The target is the bacterial ribonuclease VapC.

Target sequence: MLVVDTNIVAYLLIEGDRTRDAQALYALDPEWRSEAFLLIEFSNILATYERSGDLARSQAEALLATAESRLRGLIALPHRVALEHARRFGVSAYDARFLAVAEKLRSPLVTEDARLRAAAPSLTRSLAEALMAP

Starting antibody Fv, numbered sequentially along each chain: VH: QITLKESGPTLVKPTQTLTLTCSFSGFSADSPGVFVGWIRQPPGKALEWLALIFDFDFTSHTTSLKTRLTISKDTSKNQVVLTMTNMDPVDTATYYCARGKIKKKKKLSIRLIWGQGTTVTVSS VL: ELVLTQPPSVSAAPGQKVTISCSGSSSIFGRVGVSWYQQLPGTAPKLLIYDDNKRHSGIPDRFSGSKSGTSATLGITGLQTGDEADYYCGTFDYRRGIWVFGGGTELTVL

Modelled complex:
């Protein structure tokens, strides 16, 4: 079981430089968990790619449908918990939601956000570290 | 019980495109960590992996055949389709469909369940 | 990248024991479960062992598996003429998203 942030899901579903590593991570452990905010953030990533012309409208719609149907391990944490973790780690309440899920499930958050890893080193790991771990 | 059955032509001519269908039951191709794939065995030779398609619809292909292989799935029909272009007599083989489900414990755990296979001859 | 190496053939008399080795070439070999398949002539491969040492349903306990370091081993005791087959090891290379097979081992029961 892995806890992932929105960008790890975006690497898996939107072809790019990190896609191969994200696919390897999924093949290593397909039980991905996260915070329900992930889909709110992912929909915004798709909207941004559509505005920039990097995705067609039909591609963005298909990717959203895939994410909604396949991401089944999402946890909706109370907003108070997000605020408490944001205060404790000195991060945004948005990022704090992912840290709170990682702590609740006792599994480090896989994230490529170096500032988030620096803020919470015991609750996070990089994509490379997760691929090396058993 | 999980079953898989391969169907398609048993004879194709060189340069033609081969289309093989795997029809399965007892699982969903959209279940977490499930993949369906194709393996072939030329007469008297070892097993060769060809392509896989995962529950998230991403695919992998054997590198030497990547430009010739397409794999797709239709979850509503419980089918996975392999297309292989520009067939050559060296592609004569028995083609197997297989299903795996990735489970992570201390180490990666997968059991392959195989179809009966279909023999494809490539000859003029 | 992961490569699995098997001896091309082994032989033993009925009632004896035989072992078949499978050597892995990559550091991921210790992180992935090894499976063993029996292929009787003219048939599809049949799963014998998964997760290094677990027998598939209906497989007799005279078939056993083990793995240590860079090598996995299939053991067959009480050899029968019906065990004459090709045996393949296989595992998953999660870094490449591909399944990998050994070259196969032909077992002859004399």
């Amino acid at each position: 079981m892995l806890v992932v942030d929105t960008n790890i899901v975006a690497y898996l579903l939107i072809e790019g430089d990190r896609t191969r590593d994200a696919q390897a991570l999924y093949a290593l452990d397909p039980e991905w968990r996260s915070e329900a905010f992930l889909l709110i953030e992912f929909s915004n990533i798709l909207a941004t790619y559509e505005r920039s012309g990097d995705l067609a409208r039909s591609q963005a719609e298909a990717l959203l449908a895939t994410a909604e149907s396949r991401l089944r391990g999402l946890i909706a944490l109370p907003h108070r918990v997000a605020l408490e973790h944001a205060r404790r780690f000195g991060v945004s309440a948005y990022d704090a939601r992912f840290l709170a899920v990682a702590e609740k499930l006792r599994s480090p958050l896989v994230t490529e956000d170096a500032r988030l890893r620096a803020a919470a080193p015991s609750l996070t790991r990089s994509l490379a570290e997760a691929l090396m771990a058993p | 019980q999980i079953t898989l059955k391969e169907s398609g032509p048993t004879l194709v001519k060189p340069t033609q495109t081969l289309t093989l269908t795997c029809s399965f039951s007892g699982f969903s191709a959209d279940s977490p960590g499930v993949f369906v794939g194709w393996i072939r065995q030329p007469p008297g030779k070892a097993l060769e992996w060809l392509a896989l398609i995962f529950d998230f619809d991403f695919t992998s292909h054997t590198t030497s055949l990547k430009t010739r292989l397409t794999i797709s799935k239709d979850t509503s029909k419980n089918q996975v389709v392999l297309t292989m272009t520009n067939m050559d007599p060296v592609d004569t083989a028995t083609y197997y469909c297989a299903r795996g489900k990735i489970k992570k414990k201390k180490k990666l755990s997968i059991r392959l369940i195989w179809g009966q296979g279909t023999t494809v001859t490539v000859s003029s | 990248e992961l490569v699995l190496t098997q001896p091309p053939s082994v032989s033993a008399a009925p009632g004896q024991k035989v072992t078949i080795s499978c050597s892995g070439s990559s550091s991921i070999f210790g992180r992935v479960g090894v499976s063993w398949y029996q292929q009787l002539p003219g048939t599809a491969p049949k799963l014998l062992i998964y997760d290094d040492n677990k027998r598939h349903s209906g497989i007799p306990d005279r078939f056993s598996g083990s793995k240590s370091g860079t090598s996995a081993t299939l053991g067959i005791t009480g050899l029968q003429t019906g065990d004459e087959a090709d045996y393949y090891c296989g595992t998953f290379d999660y870094r490449r998203g591909i399944w990998v097979f050994g070259g196969g081992t032909e077992l002859t029961v004399l």

All structures and outcomes described here are computed predictions, and none has been verified by measurement.

## Variant 1: heavy 56 and 108

Modelling places heavy Phe56Trp with heavy Leu108Ile above the starting design, and the pair becomes the parent sequence. In CDR-H2, Phe56 lies against target Leu12, Leu13, Tyr26, Thr66, Arg70 and Leu71. Tryptophan trades Thr66 for Val9 and adds a hydrogen bond to Tyr26, while heavy 108 touches target Leu28 either way. The larger ring may fill this mostly hydrophobic pocket better, but neither replacement is tested alone.

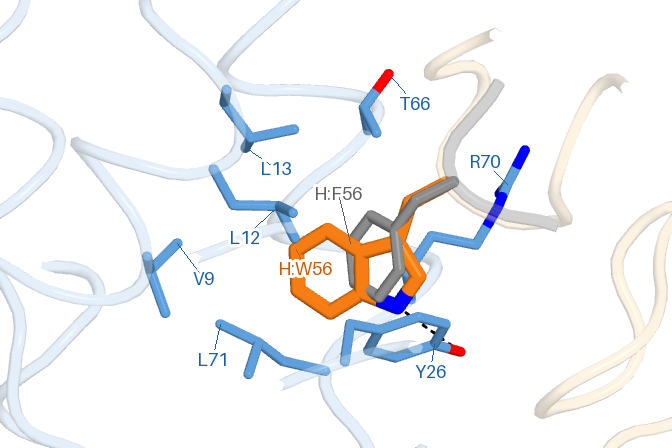
Heavy Phe56Trp, with the old side chain in gray, the new in orange, and target residues including Val9, Leu12 and Tyr26 in blue. In every panel, a dashed line is a polar contact in that particular model; a bond that most other predictions lack is treated as absent in the text.

## Variant 2: heavy 56 and 102

With heavy Trp56Phe and Ile102Arg in place, the antibody is predicted to bind far worse, so the parent sequence stays. No reliable pose emerges to explain the result. Phenylalanine already fits in the starting design, so suspicion falls on heavy Arg102, which puts a long, charged side chain where isoleucine meets nonpolar target Ala27 and Pro30.

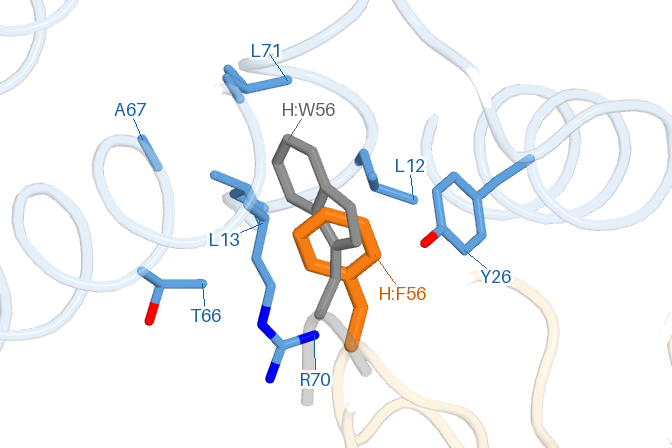
Heavy Trp56Phe among target residues including Leu12, Leu13, Tyr26 and Arg70.

## Variant 3: light 97

Light Gly97Ile in CDR-L3 favors predicted binding and is carried forward. Glycine makes no lasting contact, whereas isoleucine rests against target Gln23. Heavy Phe54 also gains contact with target Tyr26, and heavy Trp56 with target Ala67. This single replacement earns the credit, probably by filling unused space and settling its neighbours against the target.

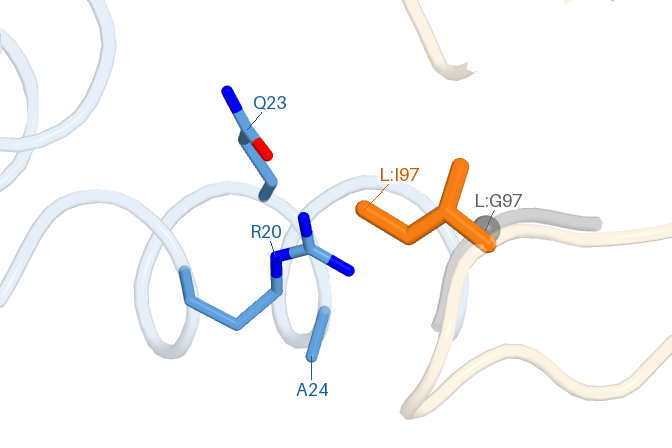
Light Gly97Ile beside target Arg20, Gln23 and Ala24.

## Variant 4: heavy 55 and 58

The form carrying heavy Asp55Glu and Phe58Asn is expected to grip far less tightly than the parent sequence and is dropped. Glu55 keeps the aspartate's contacts and adds a salt bridge to target Arg72. Asn58 retains target Leu12 but loses Gln23 and Tyr26, and heavy Trp56 loses its hydrogen bond and some packing. Removing the ring plausibly costs more than the new charge pair returns.

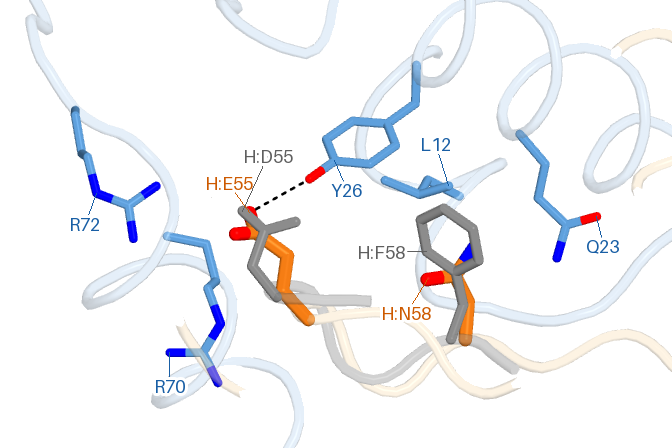
Heavy Asp55Glu and Phe58Asn with target Leu12, Gln23, Tyr26, Arg70 and Arg72.

## Variant 5: light 94 and 95

With light Tyr94His and Arg95Tyr, the modelled hold is about as firm as that of the parent sequence, which is retained. His94 keeps target Leu28 but loses Ala27. Tyr95 gives up a hydrogen bond to the backbone of target Leu131, instead touching target Arg20 and bonding to Asp21. These gains and losses may roughly cancel.

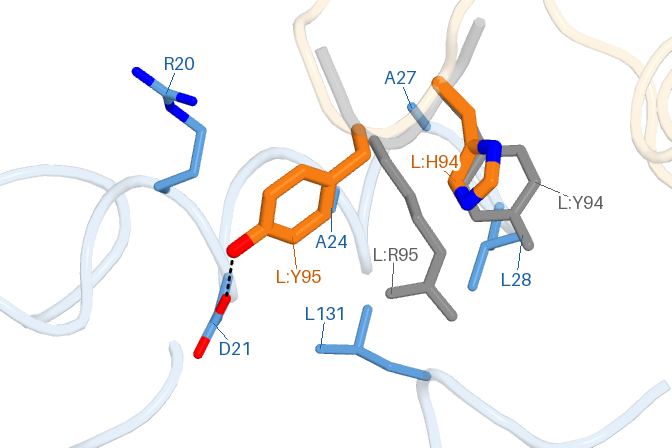
Light Tyr94His and Arg95Tyr near target Arg20, Asp21, Ala27, Leu28 and Leu131.

## Variant 6: heavy 32

After heavy Pro32Ile, the complex is predicted to stay about as stable as before, and the replacement is not kept. Proline in CDR-H1 touches target Arg72, and isoleucine reaches target Pro30 as well, while heavy Trp56 slips off target Ala67. Extra nonpolar contact with these target loops brings no evident benefit.

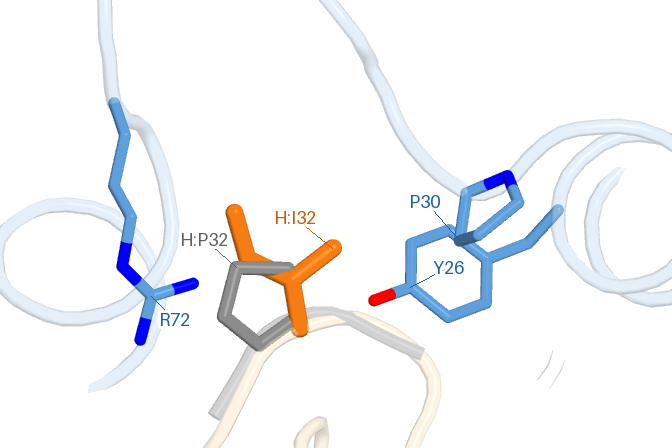
Heavy Pro32Ile beside target Tyr26, Pro30 and Arg72.

## Variant 7: light 92 and 95

The prediction for light Phe92Arg with light Arg95His falls far below the parent sequence, and both are discarded. Arg92 keeps contact with target Ala27 and bonds to its backbone. His95 loses the bond to target Leu131 and only grazes Ala24, and light Tyr94 leaves Ala27. Burying a charge on this nonpolar patch may cost more than a hydrogen bond repays.

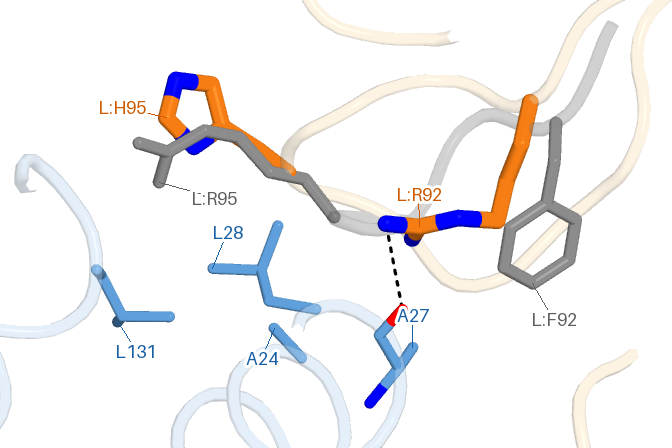
Light Phe92Arg and Arg95His with target Ala24, Ala27, Leu28 and Leu131.

## Variant 8: heavy 110 and light 94

With heavy Ile110Val and light Tyr94Trp, the antibody is expected to bind better, and both enter the parent sequence. Trp94 keeps the tyrosine's contacts with target Ala27 and Leu28 and extends to Leu131, although light Arg95 loses its bond there. Heavy 110 has no persistent target contact in either form. Broader hydrophobic coverage is the likely explanation, but an indirect contribution from valine remains possible.

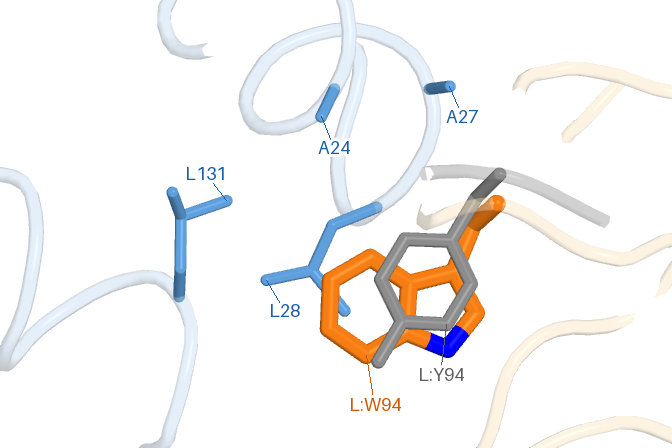
Light Tyr94Trp with target Ala24, Ala27, Leu28 and Leu131.

## Variant 9: heavy 56 and 108

Heavy Trp56Thr with heavy Ile108Leu strongly disfavors predicted binding and is set aside. Threonine bonds to target Gln23, but keeps only Leu12 and Tyr26 of the pocket around tryptophan. Heavy Phe58 also loses target Leu12. Since heavy 108 still touches target Leu28, the underfilled pocket is the more probable cause.

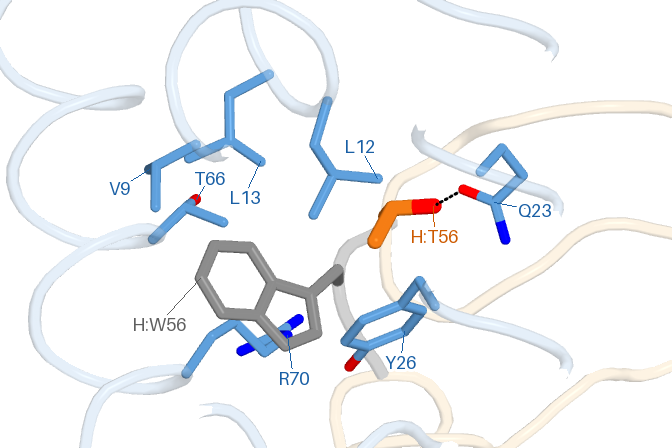
Heavy Trp56Thr among target residues including Val9, Leu12, Gln23 and Tyr26.

## Variant 10: heavy 57 and 58

The heavy Asp57Thr and Phe58Tyr form grips much less tightly in the model, leaving the parent sequence unchanged. Thr57 forfeits the salt bridge to target Arg70. Tyr58 stays on target Gln23 and Tyr26 and bonds to the Gln23 backbone, but leaves Leu12, while heavy Trp56 loses target Val9 and Ala67. The missing charge, the added hydroxyl or both could be responsible.

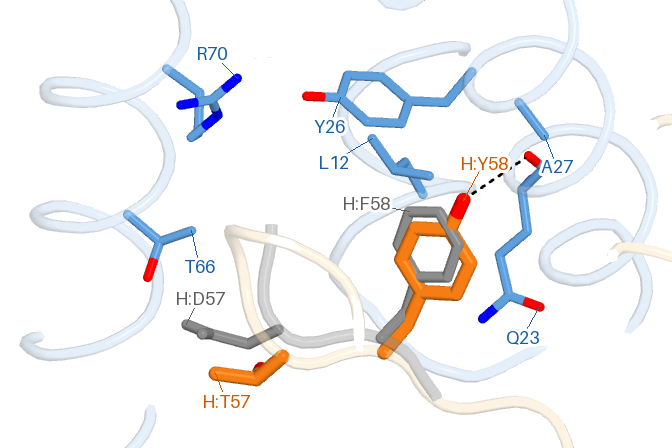
Heavy Asp57Thr and Phe58Tyr near target Leu12, Gln23, Tyr26 and Arg70.

## Variant 11: light 95

Against the parent sequence, light Arg95Gly has a looser predicted hold and is not adopted. Both residues merely brush target Ala24, so the contacts do not explain the decline. Glycine may make CDR-L3 more flexible, and so less able to present light Trp94 and Ile97.

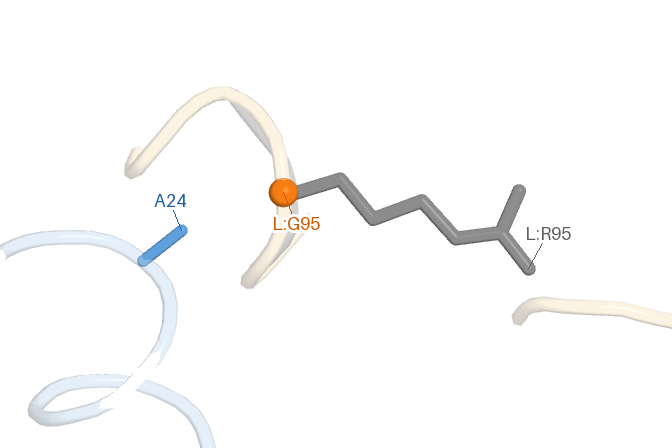
Light Arg95Gly beside target Ala24.

## Variant 12: heavy 54 and 58

Owing to heavy Phe54Trp and Phe58Tyr, the modelled complex weakens sharply, and neither is retained. Phe54 sits against target Tyr26 and Ala27, whereas Trp54 finds no stable contact. Tyr58 keeps target Gln23 but loses Leu12 and Tyr26, and the backbone bond from heavy Gly33 to Tyr26 disappears. The space around Tyr26 seems to accommodate this bulkier pair poorly.

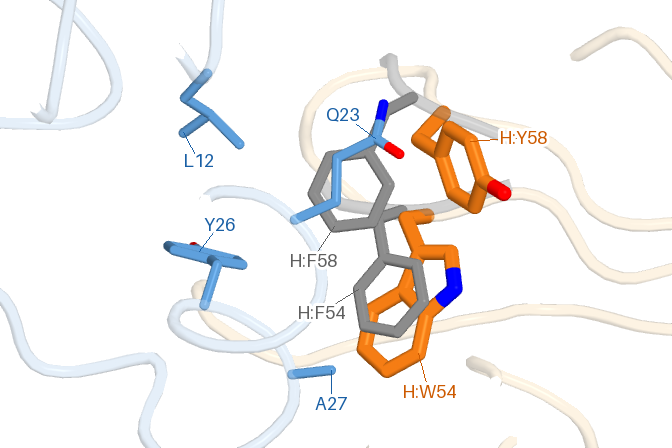
Heavy Phe54Trp and Phe58Tyr with target Leu12, Gln23, Tyr26 and Ala27.

## Variant 13: light 31 and 97

Modelling puts light Arg31Glu with light Ile97Arg far below the parent sequence, which stands. In the parent, Arg31 bonds to the backbone of target Ala133, and Ile97 covers target Gln23, Ala24 and Ala27. The variant has no dependable pose, so explanations are tentative: glutamate cannot donate arginine's hydrogen bonds, and arginine probably suits the alanine surface poorly.

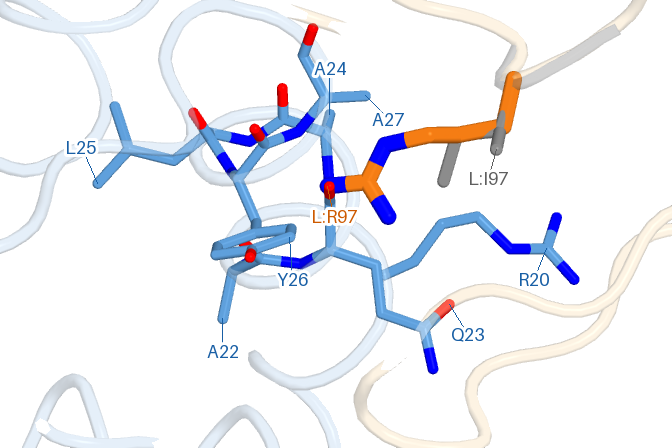
Light Ile97Arg, with the variant overlaid on the earlier design's pose, near target Gln23, Ala24 and Ala27.

## Variant 14: heavy 30 and 56

With heavy Asp30Trp and Trp56Glu, predicted binding is far worse, and the pair is rejected. Heavy 30 loses its packing and salt bridge with target Arg70, and Glu56 makes no sustained contact with the pocket. Heavy Asp55 pairs with Arg70 but lets go of target Tyr26. A carboxylate is costly to bury among leucines, which probably compounds the loss at heavy 30.

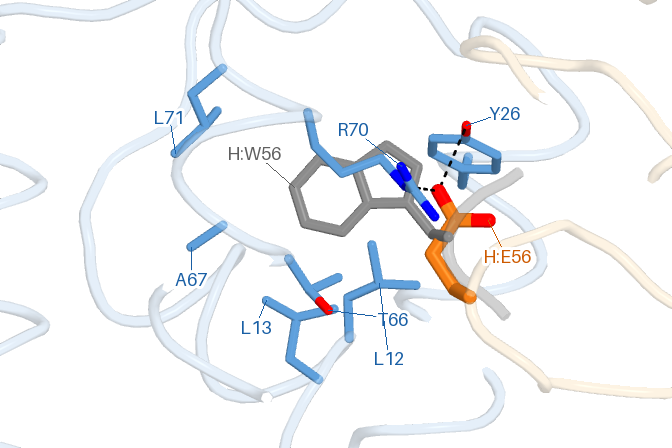
Heavy Trp56Glu with target residues including Leu12, Leu13, Tyr26 and Leu71.

## Variant 15: heavy 56 and light 94

Heavy Trp56Phe with light Trp94Tyr has a roughly neutral influence on predicted binding, so the parent sequence keeps both tryptophans. Phe56 still meets target Leu12, Leu13, Tyr26 and Arg70. Tyr94 loses target Leu131, but light Arg95 regains its bond there, and heavy Lys104 and light Arg31 reach target Pro134. These contacts may compensate, and the result cautions against crediting the earlier gains to tryptophan alone.

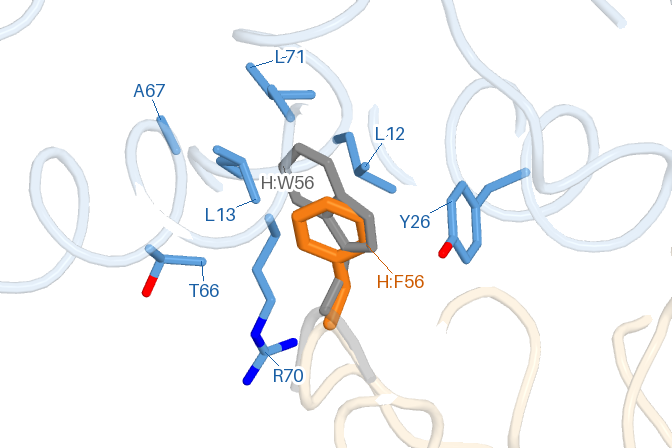
Heavy Trp56Phe near target Leu12, Leu13, Tyr26, Thr66 and Arg70.

## Variant 16: heavy 56 and 108

The heavy Trp56Glu and Ile108Ser form is predicted to grip less tightly and is not carried forward. Glu56 again fails to engage the pocket, and heavy Asp30 loses target Arg70. Ser108 stays against target Leu28 and adds a bond to its backbone. The decline is milder than in variant 14, but the accompanying replacements differ, so serine cannot be called helpful.

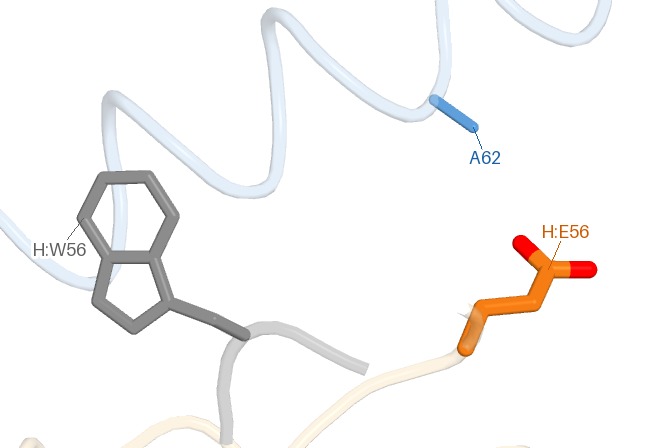
Heavy Trp56Glu, with the old binder overlaid on the new pose, and target Ala62.

## Variant 17: heavy 54 and 57

Heavy Phe54Leu with heavy Asp57Ser gives a looser computed hold than the parent sequence, and neither is kept. Leu54 loses target Tyr26 and Ala27, and Ser57 only skims target Arg70 where aspartate forms a salt bridge. Heavy Gly33 also loses its bond to Tyr26. Both the missing ring and the missing charge plausibly contribute.

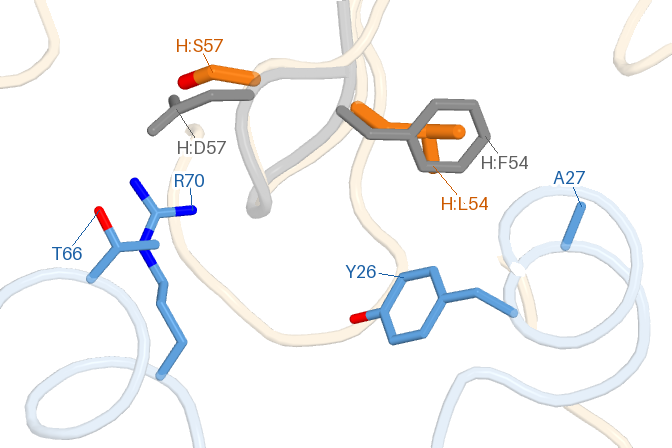
Heavy Phe54Leu and Asp57Ser with target Tyr26, Ala27, Thr66 and Arg70.

## The resulting design

The best design is variant 8, which carries heavy Phe56Trp, Leu108Ile and Ile110Val with light Tyr94Trp and Gly97Ile. It is predicted to bind far better than the starting design, and its interface is modelled with confidence.

Final sequence: VH: QITLKESGPTLVKPTQTLTLTCSFSGFSADSPGVFVGWIRQPPGKALEWLALIFDWDFTSHTTSLKTRLTISKDTSKNQVVLTMTNMDPVDTATYYCARGKIKKKKKISVRLIWGQGTTVTVSS VL: ELVLTQPPSVSAAPGQKVTISCSGSSSIFGRVGVSWYQQLPGTAPKLLIYDDNKRHSGIPDRFSGSKSGTSATLGITGLQTGDEADYYCGTFDWRRIIWVFGGGTELTVL

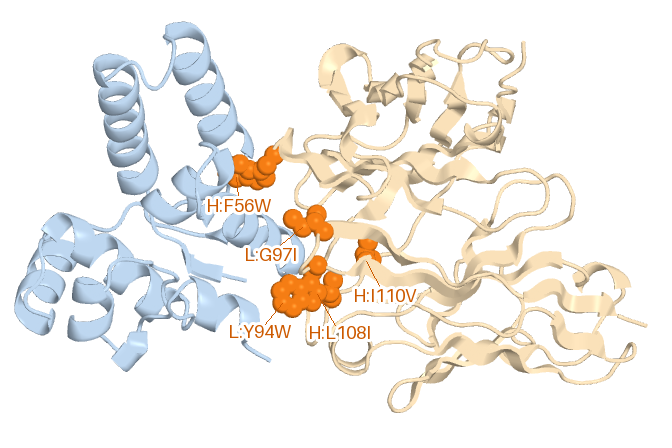
The final complex, with the target in pale blue, the binder in pale orange and side chains that differ from the start as orange spheres.

## What VapC wants from a binder

The predictions favor an aromatic core in CDR-H2. Heavy 56 needs a large ring, tryptophan or phenylalanine, in the pocket around target Leu12, Leu13 and Tyr26. Phenylalanines at heavy 54 and 58 complete the packing on Tyr26, while aspartates at heavy 30 and 57 pair with target Arg70. Every variant altering these four supporting positions fares worse, although each carries two replacements.

Along target Gln23, Ala24, Ala27 and Leu28, the predictions favor largely nonpolar side chains. Light Ile97 has the clearest support, and it sits alongside light Phe92, an aromatic residue at light 94, and heavy Ile102 and Ile108.

The same predictions argue against small polar or acidic residues at heavy 56, glycine at light 95 and, less certainly, arginine at heavy 102, light 92 or light 97. A new hydrogen bond or salt bridge is not expected to make up for lost packing in the aromatic core.